Mutations in a nanobody designed against an Oceanotoga PadR family regulator

The starting design was a 126-residue nanobody (VHH), modelled with its three CDR loops and part of its framework against a DNA-binding PadR family transcriptional regulator from Oceanotoga. All structures and outcomes described here were computed predictions, and none was measured in a laboratory. Residues were numbered sequentially along each chain, not by an antibody scheme.

Target sequence: MKRCNNVLKGKGWLMSAFLLLIIAEKPIHGYNIGKKLGEFGINLKGVSNKGRIYTFLSSYEEEGYIESNWDTQYSPPRKIYNITQKGLEYLNSIEEEIVIMKDYLDHFSDRLANIKNRQG

Starting design: QVQLVESGGGLVQAGGSLRLSCAASGNIGKDFLIGWYRQTPGSQRELVATIAYRRGNFAGNTNYVDSVKGRFTISGDNAKNTVYLQMSSLKPEDTAVYYCNLVDDPTEDLPEKNYWGQGTQVTVSS

Computed backbone of the complex, before any changes:
Amino acid sequence: MKRCNNVLKGKGWLMSAFLLLIIAEKPIHGYNIGKKLGEFGINLKGVSNKGRIYTFLSSYEEEGYIESNWDTQYSPPRKIYNITQKGLEYLNSIEEEIVIMKDYLDHFSDRLANIKNRQG
Amino acid sequence: QVQLVESGGGLVQAGGSLRLSCAASGNIGKDFLIGWYRQTPGSQRELVATIAYRRGNFAGNTNYVDSVKGRFTISGDNAKNTVYLQMSSLKPEDTAVYYCNLVDDPTEDLPEKNYWGQGTQVTVSS
Repeated sequence: MKRCNNVLKGKGWLMSAFLLLIIAEKPIHGYNIGKKLGEFGINLKGVSNKGRIYTFLSSYEEEGYIESNWDTQYSPPRKIYNITQKGLEYLNSIEEEIVIMKDYLDHFSDRLANIKNRQG
Repeated sequence: QVQLVESGGGLVQAGGSLRLSCAASGNIGKDFLIGWYRQTPGSQRELVATIAYRRGNFAGNTNYVDSVKGRFTISGDNAKNTVYLQMSSLKPEDTAVYYCNLVDDPTEDLPEKNYWGQGTQVTVSS
């Protein structure tokens, strides 16, 4: 993949990227994903944020990046998500966009520091 | 609200066959799991078989307790939202009340839901 043309990603895209990362780390039940996102500082306040997670899960499953299975060892059974090989390849492609984002944030910090130095 | 209606139970001789049906209706999510459980008096409900409904289809992701493998088959009818348990080579040990269970995948505003039918009696005479 060549350079990403859209370097300004919203909070929704970032949430979806961490969602995929969390599933890639280990199989996980959907309701636990919100807790895991919180560990990265992603705040899921409000009812609509839970629905957003399940929308991302549905989309990723449609694209073949994740798959789900019912674990019947629990009562009631729990839906568990796993990353696929296609999902791992997609996660690797997200790295390029993350690197670009980090670079832009570094530039922002540098310019802000220059402003503070002129005041001082 | 989800309703589950079981049918097809009854009295059968050992070695015989029965077909149980579970018709699901109501506001069901896009993905769900239907299972058959059985219970004898004084015992907890035992899982018998499950089948997953995924993206508009009963996907053939089935699971069975070891004691019924090769004898029972679970299947689904997409058009009717109905699940069947075909029971063959029935034994007196299969005598129980059979319950249909549905576990619904959460929607954006709701947690997972767990629904039970009223049960249907299966009696296998020796």

In the starting pose, binder L33 (CDR1) and V103 (CDR3) lay against the target's strand residue W70 and loop residue P77. Binder N114 (CDR3) rested on the adjacent target P76, and the framework met target T72 through packing by L47 and a hydrogen bond from N63. Target K79 formed salt bridges with binder D31 (CDR1) and D105 (CDR3), although D31 also sat near the like charge of target E61. In CDR2, R54 formed a salt bridge with target E61 and a hydrogen bond to the backbone of target S68, while binder R55 leaned against E61. Elsewhere in CDR3, D109 contacted target V47 and E112 hydrogen-bonded to target H29. Each mutant was made from and compared with the parent, meaning the best design at that point.

1. D31R+R55T+N114R was predicted to be damaging, and the starting design remained the parent. The mutant could not be placed on the target with confidence, so its contacts were unknown. Arginine at binder position 31 put a positive charge where aspartate had paired with target K79, a plausible source of repulsion. However, the side chains resting on target E61 and P76 changed too, and no single mutation could be blamed.

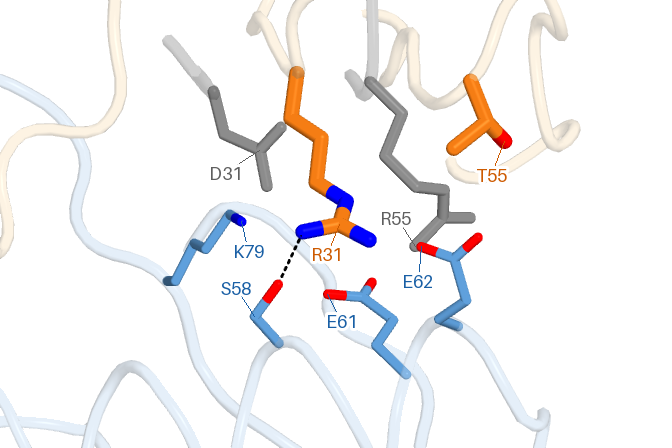
Binder mutations D31R and R55T near target S58, E61, E62 and K79, with old side chains in gray, new ones in orange and target residues in blue. Dashes in these pictures mark polar contacts in a single prediction; the description keeps to bonds found in a majority of the models.

2. F32Y, in CDR1, was predicted to be tolerated, with no appreciable change, and was not carried forward. Phenylalanine and tyrosine both only grazed target W70. The mutation preserved the aromatic ring, and the added hydroxyl found no evident partner on the target.

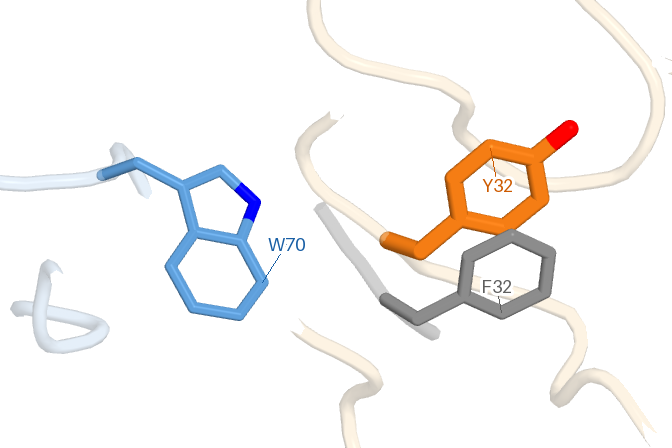
Binder mutation F32Y beside target W70.

3. For R54P+P106I+N114D the predicted effect was damaging, and the parent was kept. No reliable pose emerged. Proline at binder position 54 could not reproduce arginine's salt bridge to target E61 or donate a hydrogen bond to the target S68 backbone. In CDR3, P106 had only brushed target Y54, while N114 had lain against target P76. Adding a proline to one loop and removing one from another may also have altered their shapes, but these effects were not separable.

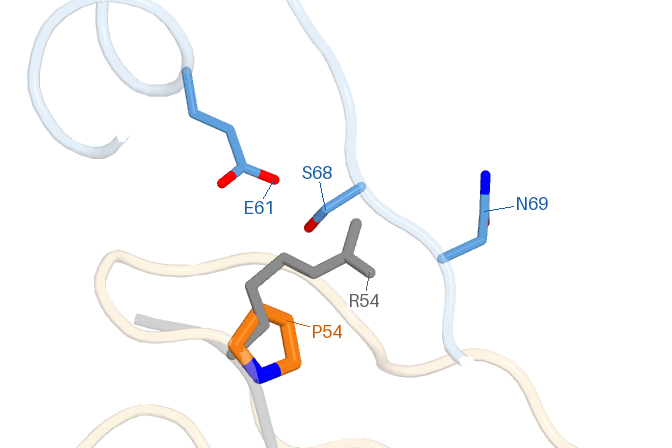
Binder mutation R54P, laid onto the parent's pose, with target E61, S68 and N69.

4. D105Q was predicted to be tolerated but brought no gain, so it was not retained. The binder's glutamine still lay along target K79, but the salt bridge made by aspartate was gone. This suggested that the charge pair contributed little overall, as can happen when ion pairing must compete with hydration.

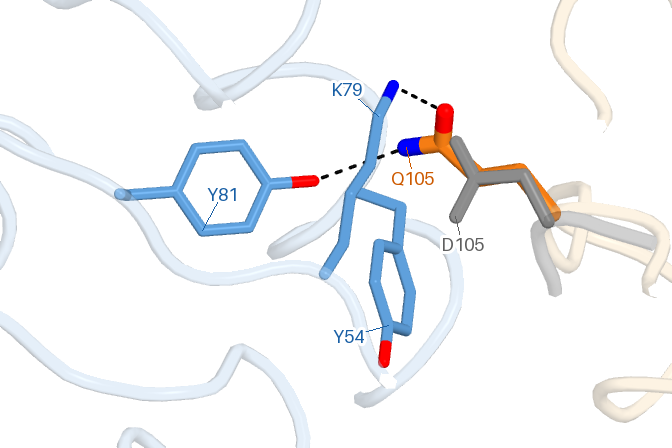
Binder mutation D105Q with target Y54, K79 and Y81.

5. L33F was damaging in the prediction and was dropped. The binder's leucine had fitted against target W70 and P77, whereas the mutant had no dependable placement. Aromatic rings often pair well with tryptophan and proline, so the likelier difficulty was a lack of room for the larger, rigid side chain.

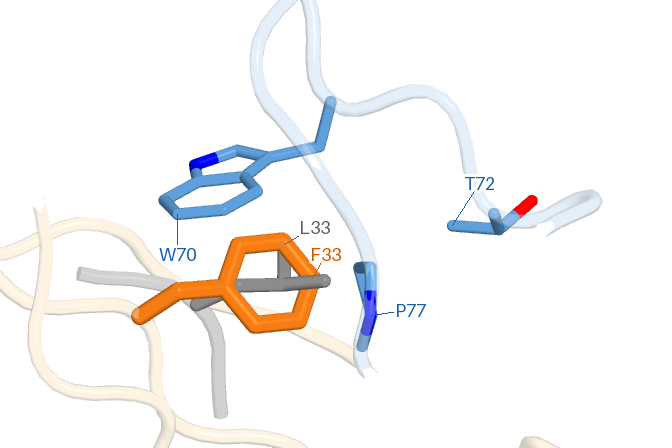
Binder mutation L33F with target W70, T72 and P77.

6. P111K, in CDR3, was predicted to be advantageous, and this mutant became the parent. Neither proline nor lysine made a persistent contact with the target. The gains appeared nearby: binder P106 now lay against target K79, and binder L110 against the target's helical residues K50 and I53. Removing proline's backbone constraint may have let the loop present these neighbours more favorably.

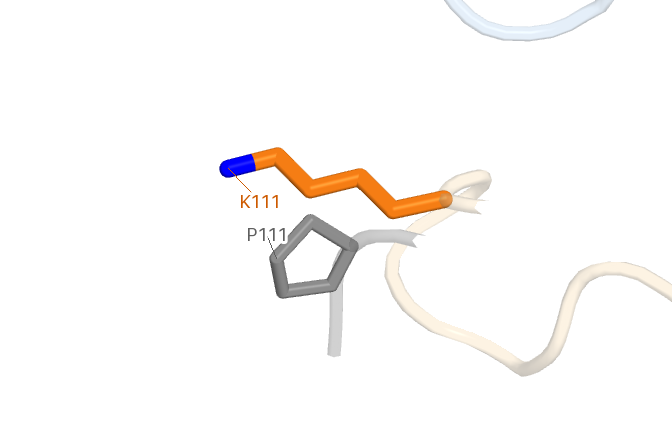
Binder mutation P111K, with no target residue close enough to be drawn.

7. L33K was predicted to be severely damaging, leaving the parent unchanged. The leucine that had covered target W70 and P77 was lost, and the complex could not be modelled with confidence. Lysine is longer than leucine and its charge is costly to bury, which probably made it a poor match for this largely nonpolar patch.

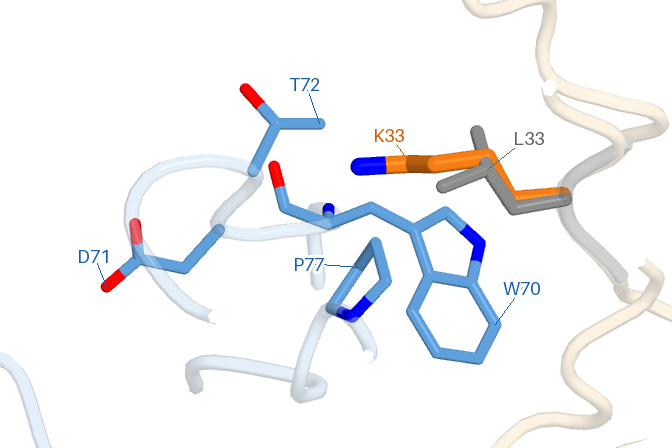
Binder mutation L33K, laid onto the parent's pose, with target W70, D71, T72 and P77.

8. L33S was tolerated, with a prediction about level with the parent's, and was not adopted. Serine kept the contact with target W70 but not with P77. Binder V103 also lost its packing against target P77, and binder D105 against target K79, while binder N63 and N101 settled against target T72 and P76, respectively. These gains may have offset the losses. Position 33 thus appeared to accommodate a smaller side chain more readily than a bulkier or longer one.

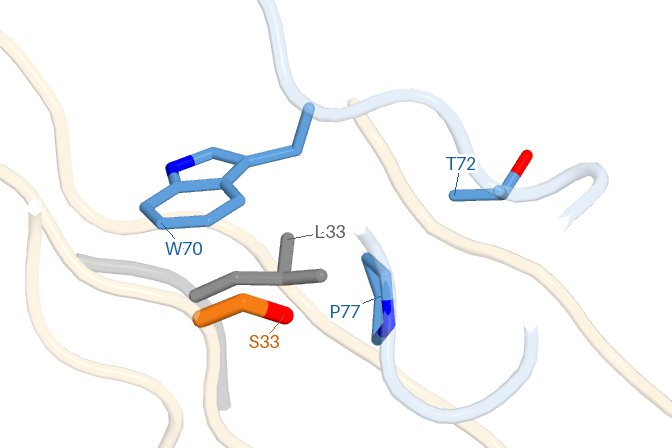
Binder mutation L33S with target W70, T72 and P77.

9. R54W had a damaging predicted effect and was set aside. In this parent, the binder's arginine hydrogen-bonded to the backbone of target S68, although its earlier salt bridge was no longer seen. Tryptophan gave up that bond and lay against target E61. A bulky, neutral ring was presumably less suited than a flexible, positive donor to a site lined by backbone and acidic groups.

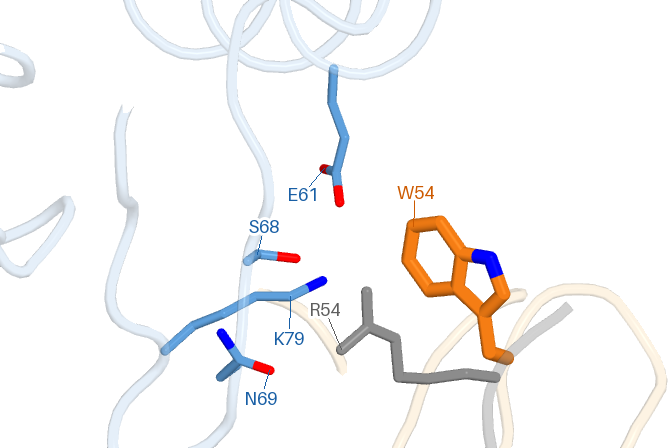
Binder mutation R54W with target E61, S68, N69 and K79.

10. D105E was predicted to be advantageous and joined P111K in the parent. Aspartate had packed and formed a salt bridge with target K79, whereas the longer glutamate only skimmed target W70 and K79. Elsewhere, binder D31 gained a hydrogen bond to target W70. The contacts of position 105 itself did not explain the benefit, which may have been indirect. As with D105Q, its salt bridge appeared dispensable.

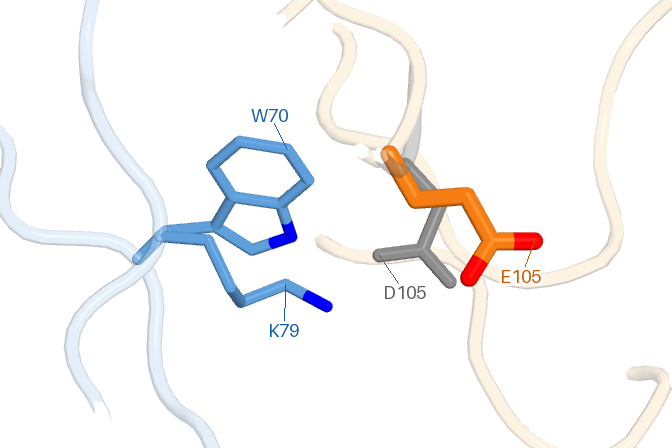
Binder mutation D105E with target W70 and K79.

11. The combination R54K+E112S+N114E was advantageous in the prediction, and all three mutations were carried forward. Like the parent's arginine, binder K54 hydrogen-bonded to target S68, including its backbone, and lay near the like charge of target K79. It also formed salt bridges with target E61 and E67, and binder R55 gained one with E67. In CDR3, E112 had by now come to lie against target W70 and R78 and to hydrogen-bond to the target K79 backbone, whereas S112 kept only a faint contact with W70. Binder E114 rested on target P76, as asparagine had. Better charge pairing by CDR2 was a plausible explanation, but no mutant isolated it.

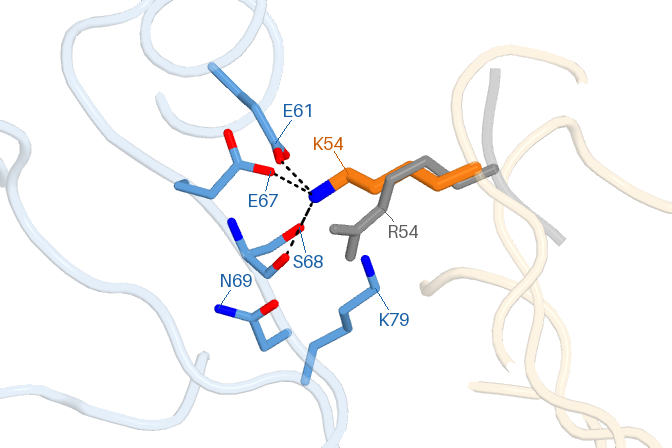
Binder mutation R54K with target E61, E67, S68, N69 and K79.

12. D109E was predicted to be damaging and was not kept. Both side chains were peripheral, with aspartate just reaching target K50 and glutamate grazing target V47 and K50. However, the neighbouring binder E108 lost its backbone-to-backbone hydrogen bond with target G51. Since the charge was unchanged, the extra methylene may have disturbed the way CDR3 lay against the target helix.

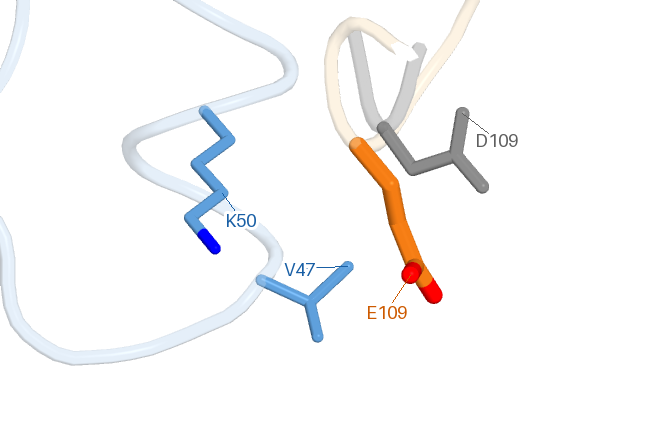
Binder mutation D109E with target V47 and K50.

13. With K54Y the predicted outcome was damaging, so lysine stayed. Tyrosine contacted and hydrogen-bonded to target E61, but lacked lysine's salt bridges to target E61 and E67 and its hydrogen bonds to target S68. Binder R55 also lost its bridge to target E67, and binder D31 its bond to target W70. Together with R54W, this suggested that an aromatic contact with target E61 was a poor substitute for a positive side chain reaching S68.

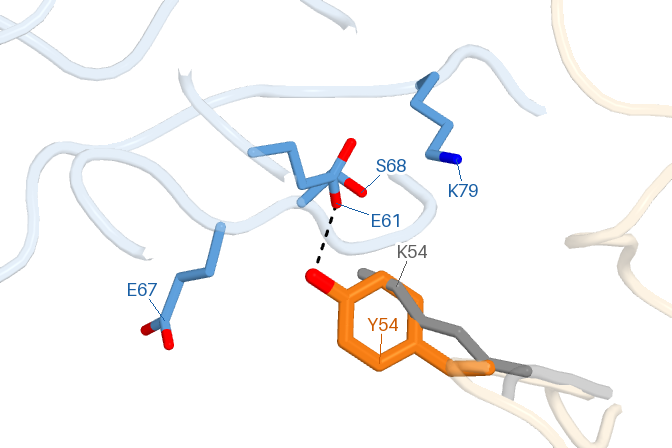
Binder mutation K54Y with target E61, E67, S68 and K79.

14. L33M+L110R+E114I was predicted to be strongly damaging, and none of the mutations was retained. In the parent, binder L33 had met target W70 and P77, binder L110 had covered target K50, I53 and Y54, and binder E114 had rested on target P76. The mutant's pose was too uncertain to interpret. Arginine near target K50 could have been repelled, and methionine may have been too long for position 33, but the cause remained unresolved.

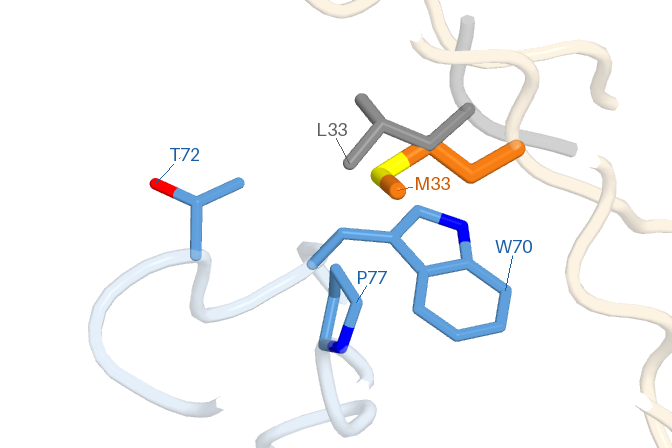
Binder mutation L33M with target W70, T72 and P77.

15. L110P was severely damaging in the prediction and was discarded. Of leucine's partners, proline kept target K50 but lost I53 and Y54. Binder P106 came to lie against target Y54, but binder K54 and R55 lost their salt bridges to target E67, and binder D31 its hydrogen bond to target W70. Proline's short ring and constrained backbone probably could not fill the helical site, and the distant losses suggested a wider shift in the pose.

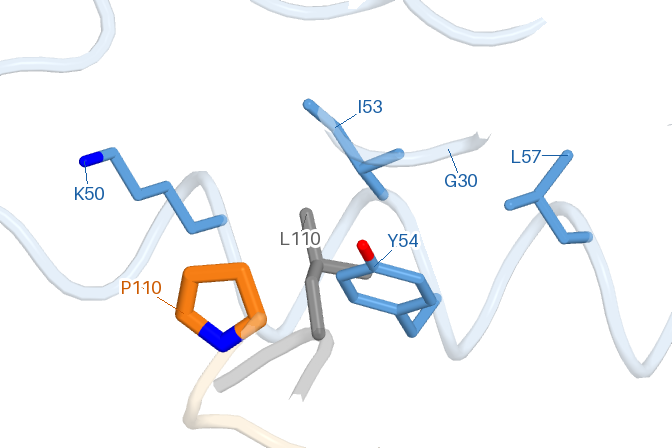
Binder mutation L110P with target G30, K50, I53, Y54 and L57.

16. L110T was predicted to be strongly damaging, and the parent stood. Threonine contacted target Y31 in place of K50, I53 and Y54. Binder D31 lost its bond to target W70, and binder K54 lost its bridge to target E67, though it also escaped the like charge of target K79. Because threonine lacks proline's ring constraint, the two mutants together pointed to a need for leucine's reach and nonpolar surface.

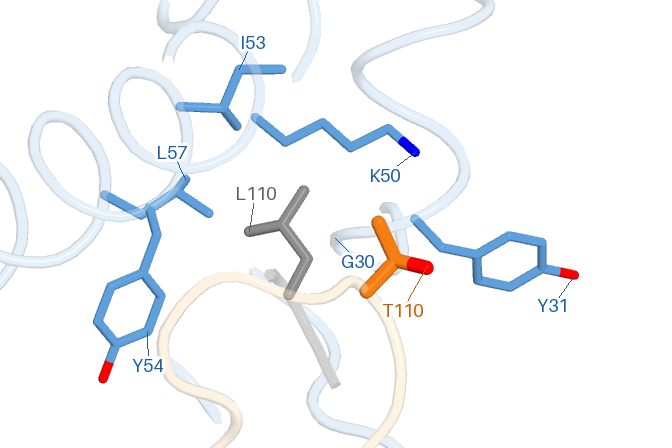
Binder mutation L110T with target G30, Y31, K50, I53, Y54 and L57.

17. F32L had a severely damaging predicted effect and was not carried forward. Leucine, like phenylalanine, made only glancing contact with target W70, so direct contacts did not explain the result. Binder E105, T107 and L110 gained packing with target K79, Y54 and G30, respectively. Meanwhile, binder D31 lost its bond to target W70, and binder K54 parted from target E67 and K79. Given that tyrosine was tolerated, an aromatic ring at position 32 may have supported the shape of CDR1.

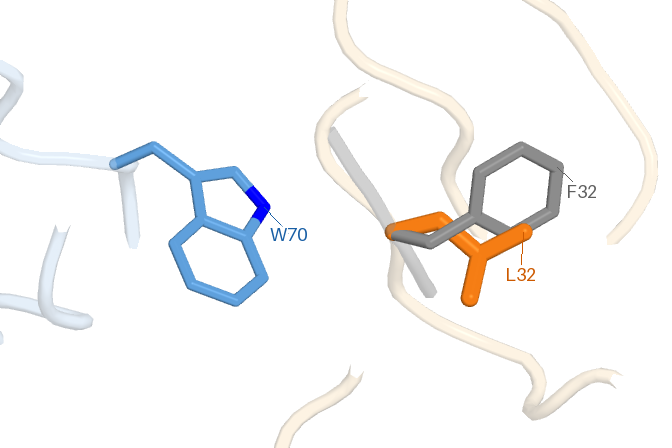
Binder mutation F32L beside target W70.

The best design overall was mutant 11, which carried R54K+D105E+P111K+E112S+N114E relative to the start. It was predicted to be far better than the starting design, although confidence in its modelled interface was only moderate.

Final design: QVQLVESGGGLVQAGGSLRLSCAASGNIGKDFLIGWYRQTPGSQRELVATIAYKRGNFAGNTNYVDSVKGRFTISGDNAKNTVYLQMSSLKPEDTAVYYCNLVDEPTEDLKSKEYWGQGTQVTVSS

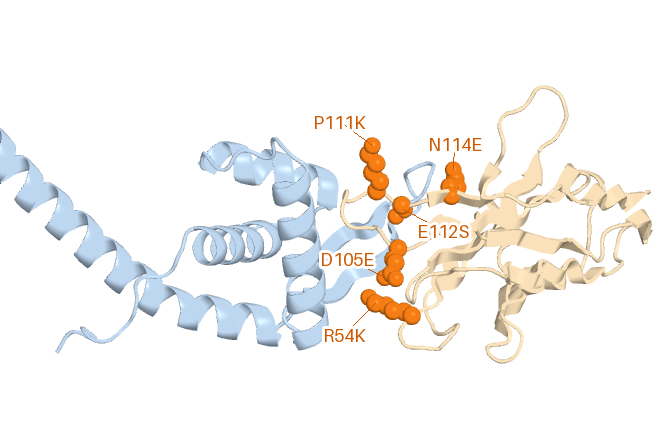
The whole final complex, with the target in pale blue, the binder in pale orange and the side chains that differ from the start as orange spheres.

The predictions favored a binder that covered two largely nonpolar patches and an acidic one. Target K50, I53 and Y54 were best served by leucine at binder position 110, with binder E108 lying against Y54 and pairing its backbone with target G51. Target W70 and P77 took the compact aliphatic side chains of binder L33 and V103, although serine was tolerated at 33. Target E61, E67 and S68 favored a flexible, positive hydrogen-bond donor at binder position 54, accompanied by R55. Binder D31 bonded to target W70 and K79, and binder N63, P106 and E114 completed the interface at target T72, K79 and P76, respectively, though none of these binder positions was tested alone.

The predictions also favored binder residues with little direct contact that may have shaped the loops: an aromatic ring at 32, glutamate at 105, aspartate at 109 and lysine in place of proline at 111. They argued against phenylalanine or lysine at 33, aromatic side chains at 54 and glutamate at 109, and strongly against leucine at 32 and proline or threonine at 110.